# Reading a nanobody interface on a yeast EH domain

The target is the EH domain of Increased rDNA silencing protein 4 from Yarrowia lipolytica, and the binder is a 126-residue nanobody. All structures and binding outcomes here are computed predictions, with nothing measured in the laboratory.

Target sequence: MSGENIGNDDVVVSDQNDAVHGYIVSRLWRRSRLPDERLSDIWELVDRCNDGTLDREGFLVGMWLVDQCLYGRKLPNKVDPRVWGSVGRL

Starting nanobody: QVQLVESGGGLVQPGGSLRLSCAASGSTAFSLYSGWYRQAPGKQRELVAHIFGARFTNYADSVKGRFTISRDNAKNTVYLQMNSLKPEDTAVYYCNEVLVFDDDDDESTLSGYESWGQGTQVTVSS

This is the structural model for those sequences.
């Protein structure tokens, strides 16, 4: 993969009921060139299913966190439950 | 305490253009999501355009190719550029934001909330 960023045309998240398999997420996020340790930290922040997949909300916030790390912002230790509620209503 | 203030609405002839702005005043929150919705009389509020983070834009089919959502982080403002306006675009337009920030108590929690503007009227009439 060529870039420091993840393009939004590389993976199509299926309908809102479907989860994204961790293998697909891992492959997509490694395109960012962030260290695997950092990607693991992001996964732990957004993993709400605890089954090897991310739900829609986890995938979207995870992609946002990857971008924040690429811009030099450090990761939080946790995400407030109200953020999940807000994203889920979108 | 962030307040969303919409501007840029008005009366315009068909084929004209308007640029809506939605400014978030107050703290230095970051936008996780910005959206423009509209509601015509007697209809339900519908999504017009949104942007999630920096990457995932979506537009209603009825506005694709004519409207563009964008964000200026320096001004903490989201825009909707509306070109080739048609009478059916007449509605009250609302901005919606999911804003996130570092919690003051330890800066290790990503906190956030959803906010809506009060709306700006767009009228397209010959």
């Amino acid at each position: 993969m060529s870039g420091e960023n993840i393009g939004n045309d590389d993976v199509v998240v299926s309908d809102q009921n479907d989860a994204v398999h961790g293998y697909i997420v891992s492959r997509l996020w490694r395109r960012s060139r962030l260290p695997d340790e950092r990607l693991s930290d992001i996964w732990e922040l957004v993993d709400r299913c605890n089954d090897g997949t991310l739900d829609r909300e986890g995938f979207l916030v995870g992609m946002w966190l990857v971008d924040q790390c690429l811009y030099g912002r450090k990761l939080p230790n946790k995400v407030d439950p109200r953020v999940w509620g807000s994203v889920g209503r979108l | 305490q962030v307040q969303l203030v919409e501007s840029g609405g008005g009366l315009v002839q068909p084929g004209g253009s308007l640029r809506l702005s939605c400014a978030a005043s107050g703290s230095t929150a970051f936008s996780l999501y910005s959206g423009w919705y509209r509601q015509a009389p007697g209809k339900q509020r519908e999504l017009v355009a949104h942007i999630f983070g920096a990457r995932f834009t979506n537009y209603a089919d009825s506005v694709k190719g004519r409207f563009t959502i964008s964000r200026d982080n320096a001004k903490n403002t989201v825009y909707l550029q509306m070109n080739s306006l048609k009478p059916e675009d007449t509605a009250v337009y609302y901005c919606n934001e999911v804003l996130v920030f570092d919690d003051d108590d330890d800066e290790s929690t990503l906190s956030g909330y959803e906010s809506w503007g009060q709306g700006t009227q767009v009228t397209v009439s010959s």

Numbering runs sequentially along each chain rather than following an antibody scheme.

The starting design uses all three binding loops. In CDR1, Phe30, Leu32 and Tyr33 meet target Arg73, Trp64 and Leu90, respectively. In CDR2, Phe52 and Phe56 lie against a hydrophobic patch around target Leu60, while Arg55 forms a salt bridge with target Asp67. CDR3 places Val98 and Val100 on the target's helices, runs residues 108 to 110 along the target loop from Pro76 to Asp80, and pairs Glu114 with target Arg89.

Each variant is compared with the baseline, the best design up to that point, beginning with this one.

## p.Ala54Phe

What happens when a small CDR2 side chain becomes an aromatic ring? The mutation is predicted to weaken binding. Ala54 has no lasting contact, whereas phenylalanine reaches target Asp67 and Tyr71, and binder Leu110 picks up target Val79. Added contacts alone do not explain a loss, though the ring may disturb Asp67, the salt-bridge partner of binder Arg55. Alanine stays.

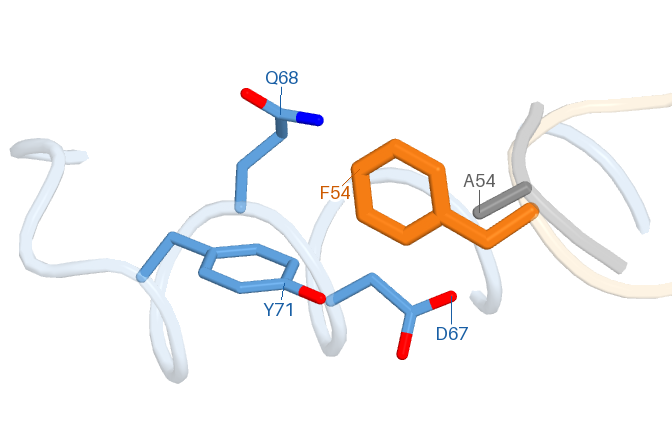
Close-up of p.Ala54Phe near target Asp67, Gln68 and Tyr71, with the old side chain gray, the new one orange and target residues blue. Only one of the repeated predictions is pictured each time, with dashes for its possible hydrogen bonds; some don't hold up in repeat predictions, and the text doesn't count them.

## p.Val100Ile

How does one extra carbon at CDR3 position 100 fare? Predicted affinity decreases sharply. Val100 sits against target Trp64 and Val83, but with isoleucine the nanobody has no reliable modelled placement. The chemistry is nearly identical, which suggests a tight limit on shape. The baseline keeps valine.

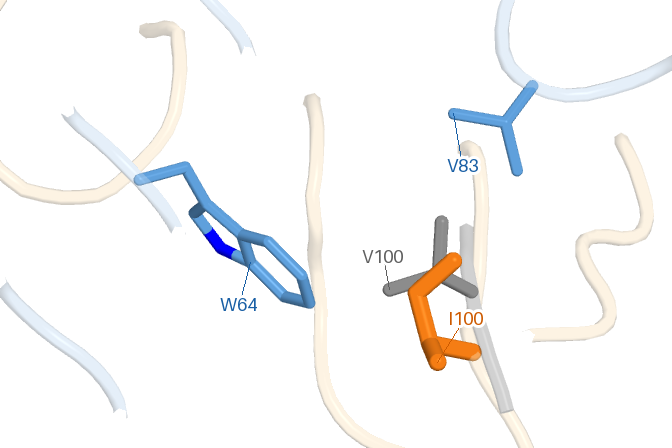
The p.Val100Ile site with target Trp64 and Val83.

## p.Arg55Gly

What follows from removing the side chain at CDR2 position 55? The result is a large predicted loss. Arg55 lies along target Ile6, Asn8 and Met63, hydrogen-bonds to the Ile6 backbone and pairs with Asp67. Glycine offers neither reach nor charge, a likely reason why no convincing complex emerges. Arginine remains.

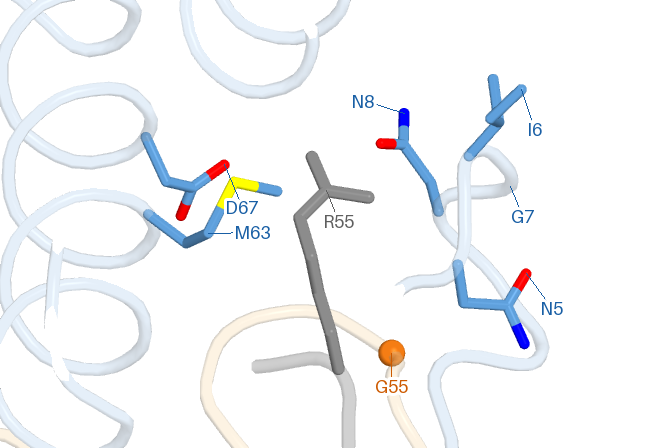
The p.Arg55Gly site with target Ile6, Asn8, Met63 and Asp67.

## p.Leu110Asp

How does an acid do in place of this CDR3 leucine? It is predicted to destabilize the complex severely. Leu110 rests on target Trp64 and Pro76 while its backbone hydrogen-bonds to those of target Lys78 and Asp80. The variant's position on the target is uncertain, probably because a carboxylate is costly to bury among nonpolar rings. Leucine is retained.

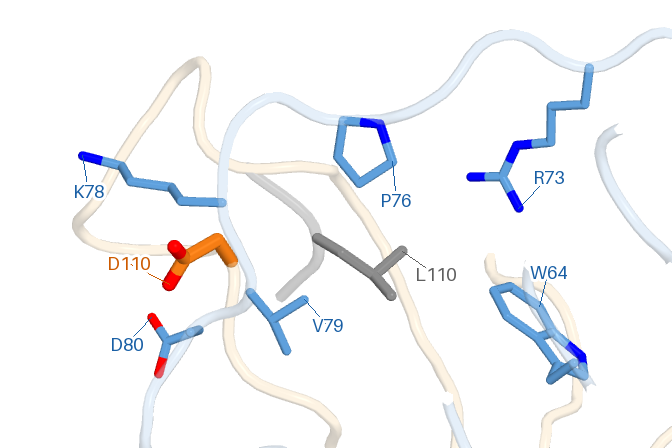
The p.Leu110Asp variant laid onto the earlier pose, with target Trp64, Pro76, Lys78 and Asp80.

## p.Arg55Leu

What does a hydrophobic side chain do at position 55? Predicted affinity falls steeply. Leucine could in principle replace some of arginine's contact with target Ile6 and Met63, but it cannot pair with Asp67, and the binding arrangement becomes unclear. Together with glycine, this suggests that the position needs a long side chain with a charged tip. The baseline is unchanged.

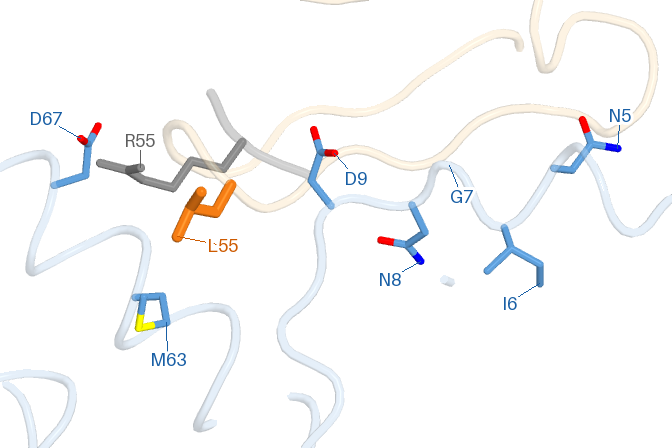
The p.Arg55Leu site with target Ile6, Asn8, Met63 and Asp67.

## p.Glu107Asp

What comes of shortening a CDR3 acid by one carbon? The mutation is predicted to strengthen binding. Glu107 makes no persistent contact, while Asp107 hydrogen-bonds to target Asn77 through both side chain and backbone. The shorter arm plausibly holds its carboxylate at a better distance.

Binder Leu110 also gains target Val79, although binder Arg55 and Phe56 lose contacts with target Asn8, and binder Ser108 loses its backbone bond to target Lys78. This variant becomes the baseline.

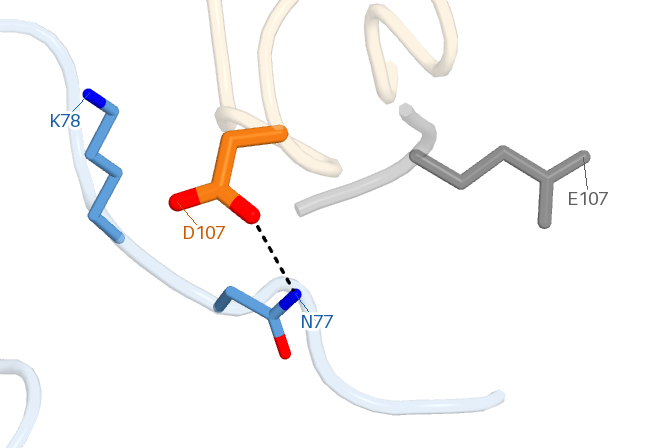
The p.Glu107Asp site with target Asn77 and Lys78, the old binder laid onto the new pose.

## p.Leu32Trp

How does tryptophan fare at CDR1 position 32? It is predicted to weaken binding greatly. Leu32 leans on target Trp64, and its replacement leaves the nanobody without a dependable docking position. A rigid double ring is probably too bulky for the space beside the target's own tryptophan. The mutation is dropped.

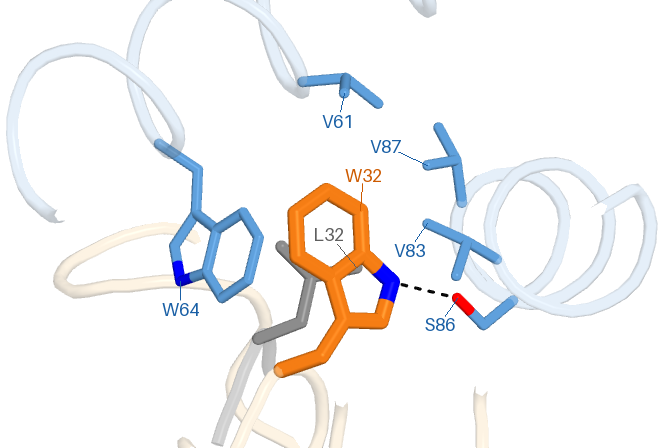
The p.Leu32Trp site with target Val61, Trp64, Val83 and Val87.

## p.Leu32Met

And methionine at the same position? Predicted affinity increases. Met32 keeps the contact with target Trp64 and extends to Val61 and Val83, although binder Ser31 gives up a backbone hydrogen bond to Trp64. A slender, flexible chain seems able to follow a recess that leucine underfills and tryptophan cannot enter. Met32 joins Asp107 in the baseline.

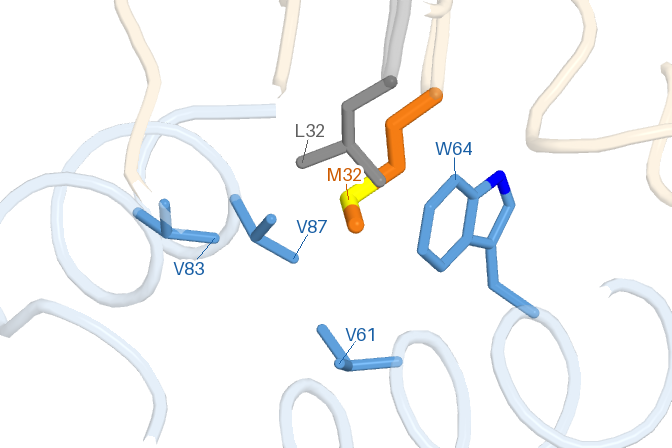
The p.Leu32Met site with target Val61, Trp64, Val83 and Val87.

## p.Val98Ile

What does an extra carbon do at CDR3 position 98? It brings a predicted gain. Val98 touches target Ser86 and Leu90, and isoleucine keeps both while adding Val87, apparently filling spare hydrophobic space along that helix. The same substitution fares very differently at position 100, so the room available has to be judged site by site. Ile98 is carried forward.

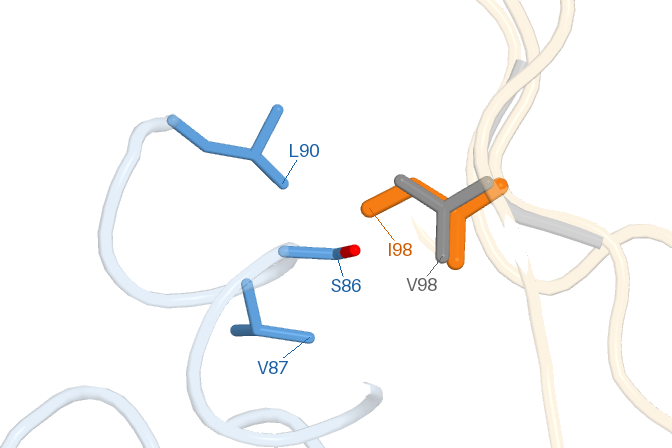
The p.Val98Ile site with target Ser86, Val87 and Leu90.

## p.Asp102Arg

What is the effect of reversing a charge in CDR3? Predicted affinity is essentially unchanged. Asp102 has no regular partner, whereas arginine hydrogen-bonds to the backbone of target Lys74 and lies against Pro76. Binder Ser108 recovers its backbone bond to target Lys78, but binder Asp107 loses its backbone bond to target Asn77. These changes may roughly cancel, and Asp102 stays.

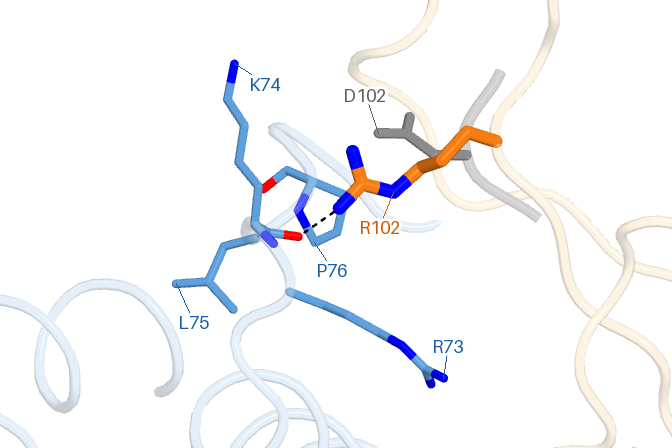
The p.Asp102Arg site with target Arg73, Lys74, Leu75 and Pro76.

## p.Val100Trp

How does an aromatic side chain do at position 100? The predicted loss is large. In this baseline Val100 contacts target Trp64, and with tryptophan in its place no trustworthy arrangement is found. As with isoleucine, the likely problem is too much volume, so valine is kept.

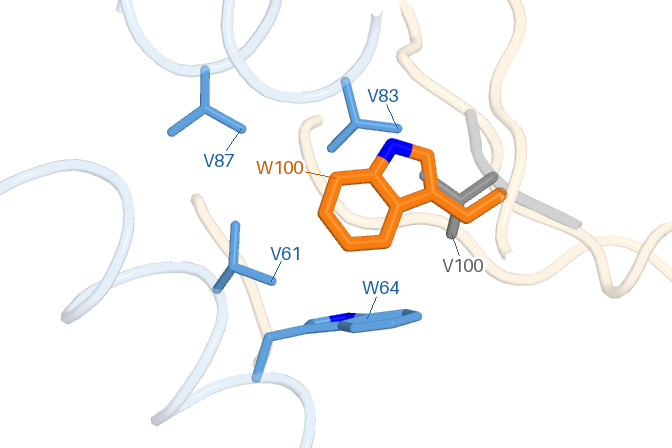
The p.Val100Trp site with target Val61, Trp64, Val83 and Val87.

## p.Gly112Arg

What happens when a CDR3 glycine gains a long, basic side chain? The complex is predicted to be strongly destabilized. Gly112 only grazes target Arg82 and Val83, and the arginine variant has no well-defined placement. Crowding and repulsion from target Arg82 are both plausible causes. Glycine remains.

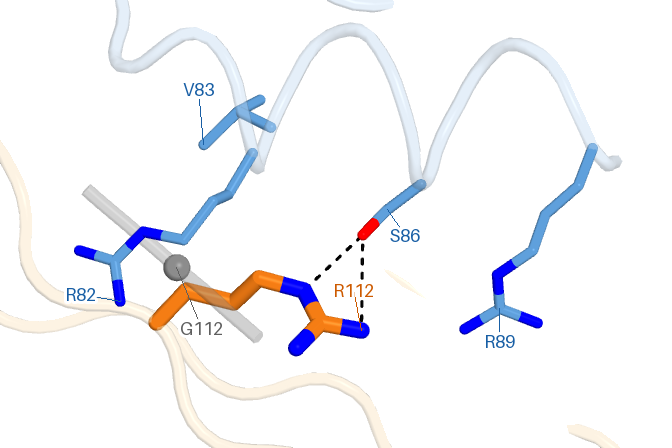
The p.Gly112Arg site with target Arg82, Val83, Ser86 and Arg89.

## p.Phe52Tyr

What does a hydroxyl on this CDR2 ring change? Predicted affinity decreases. Phe52 nestles among target Leu60, Val87 and Leu90. Tyrosine adds a hydrogen bond to the Leu60 backbone and reaches Trp64, but loses Val87.

Binder Met32, Phe56 and Ile98 also lose target Val61, Phe59 and Val87, respectively. Accommodating the hydroxyl appears to cost more in hydrophobic fit than the new bond returns, and phenylalanine stays.

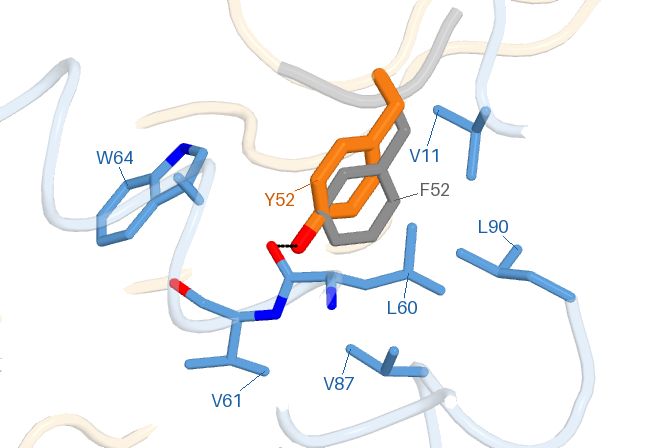
The p.Phe52Tyr site with target Leu60, Val61, Trp64, Val87 and Leu90.

## p.Leu110Asp on the updated baseline

How does aspartate at position 110 fare alongside Met32, Ile98 and Asp107? It is again predicted to weaken binding severely. Leu110 now touches target Val79 as well as Trp64 and Pro76, and the acidic variant still yields no credible complex. The need for a nonpolar side chain seems to hold in both backgrounds, so leucine is kept.

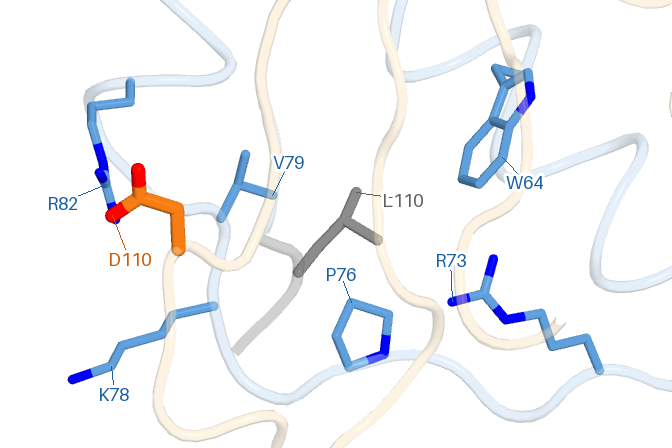
The p.Leu110Asp variant laid onto the earlier pose, with target Trp64, Pro76, Lys78 and Val79.

## p.Gly112Pro

What does proline do at position 112? Predicted binding stays about level. Its ring settles against target Asp80, Arg82 and Val83, where glycine only skims the surface. Binder Phe30 and Ser31 gain contacts with target Trp64, and binder Ser108 regains its bond to target Lys78.

In exchange, binder Phe56, Ile98 and Glu114 lose target Phe59, Val87 and Ser86, respectively. A compact, neutral residue appears to fit while merely redistributing the contacts. The baseline retains glycine.

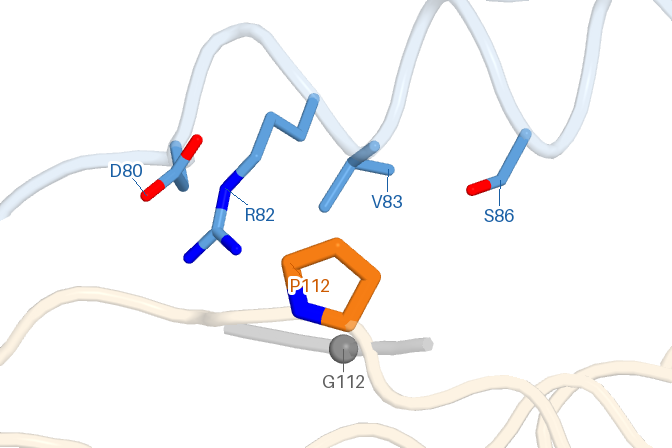
The p.Gly112Pro site with target Asp80, Arg82, Val83 and Ser86.

## p.Gly112Asp

And an acid at position 112? Predicted affinity drops heavily. Although target Arg82 is a potential salt-bridge partner, the nanobody finds no clear seat on the target. Target Asp80 and Val83 are also close, and since proline is tolerated while both charged residues fare poorly, this spot may be too enclosed for a charge of either sign. The mutation is set aside.

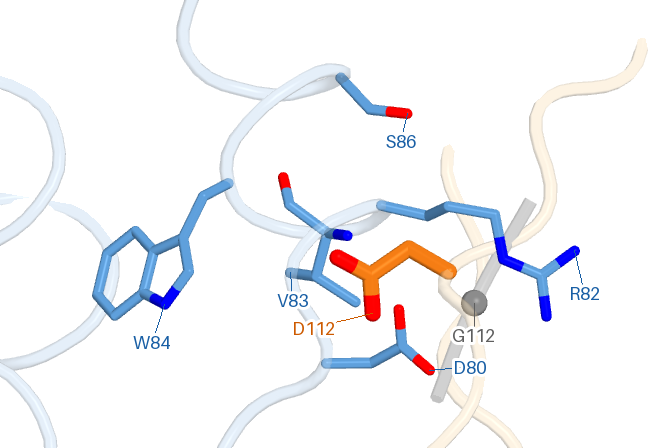
The p.Gly112Asp variant laid onto the earlier pose, with target Asp80, Arg82, Val83 and Ser86.

## p.Asp107Leu

What happens when position 107 keeps a similar shape but turns nonpolar? There is a predicted loss. Asp107 hydrogen-bonds to target Asn77, which leucine merely brushes. Taken with the original glutamate, this suggests that polarity and short reach both matter. Asp107 remains in the baseline.

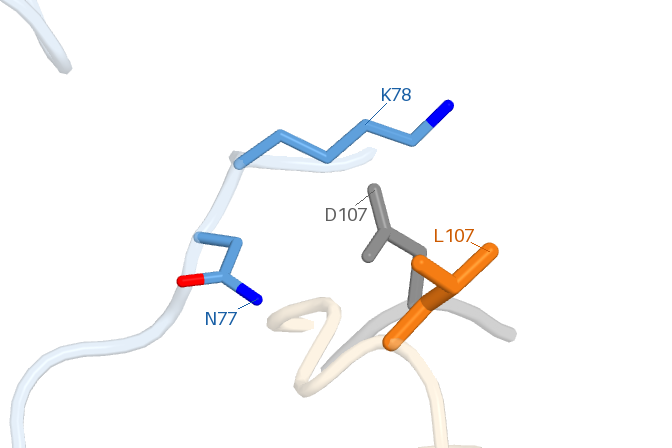
The p.Asp107Leu site with target Asn77 and Lys78.

## p.Phe56Tyr

How does a hydroxyl fare on the CDR2 ring at position 56? It is predicted to destabilize the complex. Phe56 covers target Phe59, Leu60 and Met63, of which tyrosine keeps only Met63. Binder Phe52 also loses target Val87, and binder Glu114 loses target Ser86. The polar tip probably shifts the ring off its hydrophobic patch, so phenylalanine is retained.

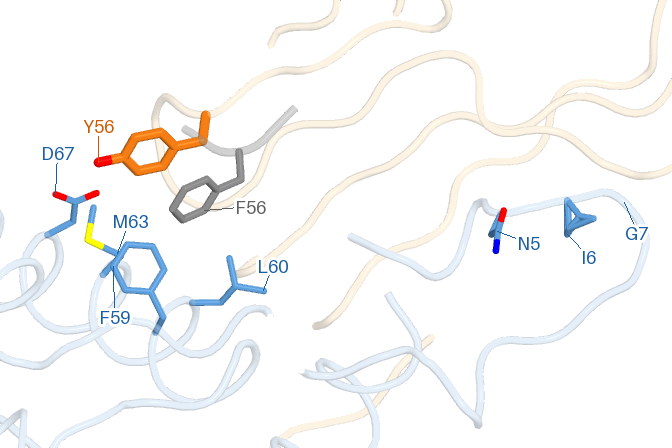
The p.Phe56Tyr site with target Phe59, Leu60, Met63 and Asp67.

## p.Ser108Gly

What follows from removing this CDR3 serine's side chain? Predicted affinity hardly moves. Glycine gives up serine's close fit against target Asn77 but preserves the hydrogen bond between their backbones, and binder Val100 regains target Val83. The main chain seems to do most of the work here. With no clear gain, Ser108 stays.

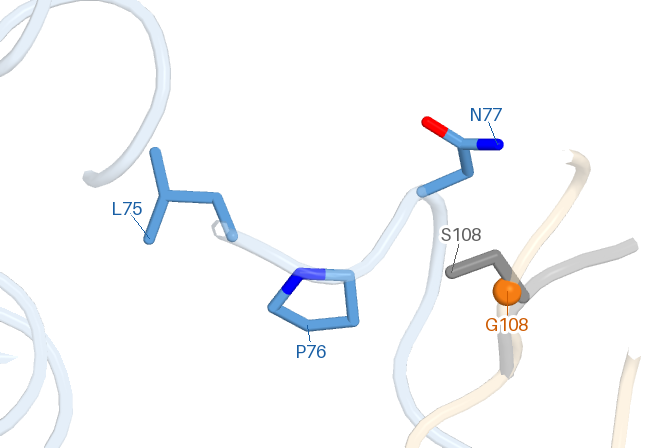
The p.Ser108Gly site with target Leu75, Pro76 and Asn77.

## The final design and what the target favors

The best design is p.Leu32Met/p.Val98Ile/p.Glu107Asp. Its interface is modelled with confidence, and its predicted binding is much stronger than that of the starting nanobody.

Final nanobody: QVQLVESGGGLVQPGGSLRLSCAASGSTAFSMYSGWYRQAPGKQRELVAHIFGARFTNYADSVKGRFTISRDNAKNTVYLQMNSLKPEDTAVYYCNEILVFDDDDDDSTLSGYESWGQGTQVTVSS

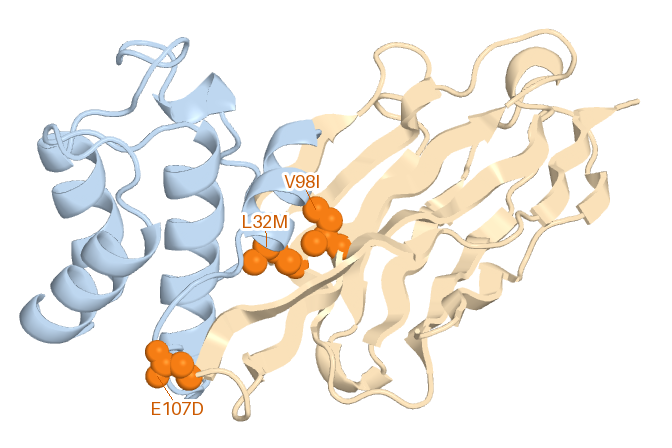
The whole final complex, with the target pale blue, the binder pale orange and side chains that differ from the start as orange spheres.

The predictions favor closely fitted nonpolar side chains over the target's helical face. On the binder, that means flexible methionine at 32 and compact valine at 100 beside target Trp64, isoleucine at 98 against target Val87 and Leu90, and phenylalanines at 52 and 56 around target Leu60. Binder Leu110 links Trp64 to the target loop at Pro76 and Val79.

Around this core, they favor arginine at binder position 55 facing target Asp67, and aspartate at 107 facing target Asn77. The binder backbone at 108 and 110 hydrogen-bonds along the target loop. Binder Glu114 keeps its salt bridge to target Arg89, though no variant tests its importance. Positions 102, 108 and 112 each accept an alternative without a predicted benefit.

The predictions argue against large rings at binder positions 32 and 54, anything bigger than valine at 100, hydroxyls on the rings at 52 and 56, an acid at 110, either charge at 112, and nonpolar replacements at 55 or 107. Small adjustments that extend an existing fit do best, and a new contact is worth little if it displaces its neighbors.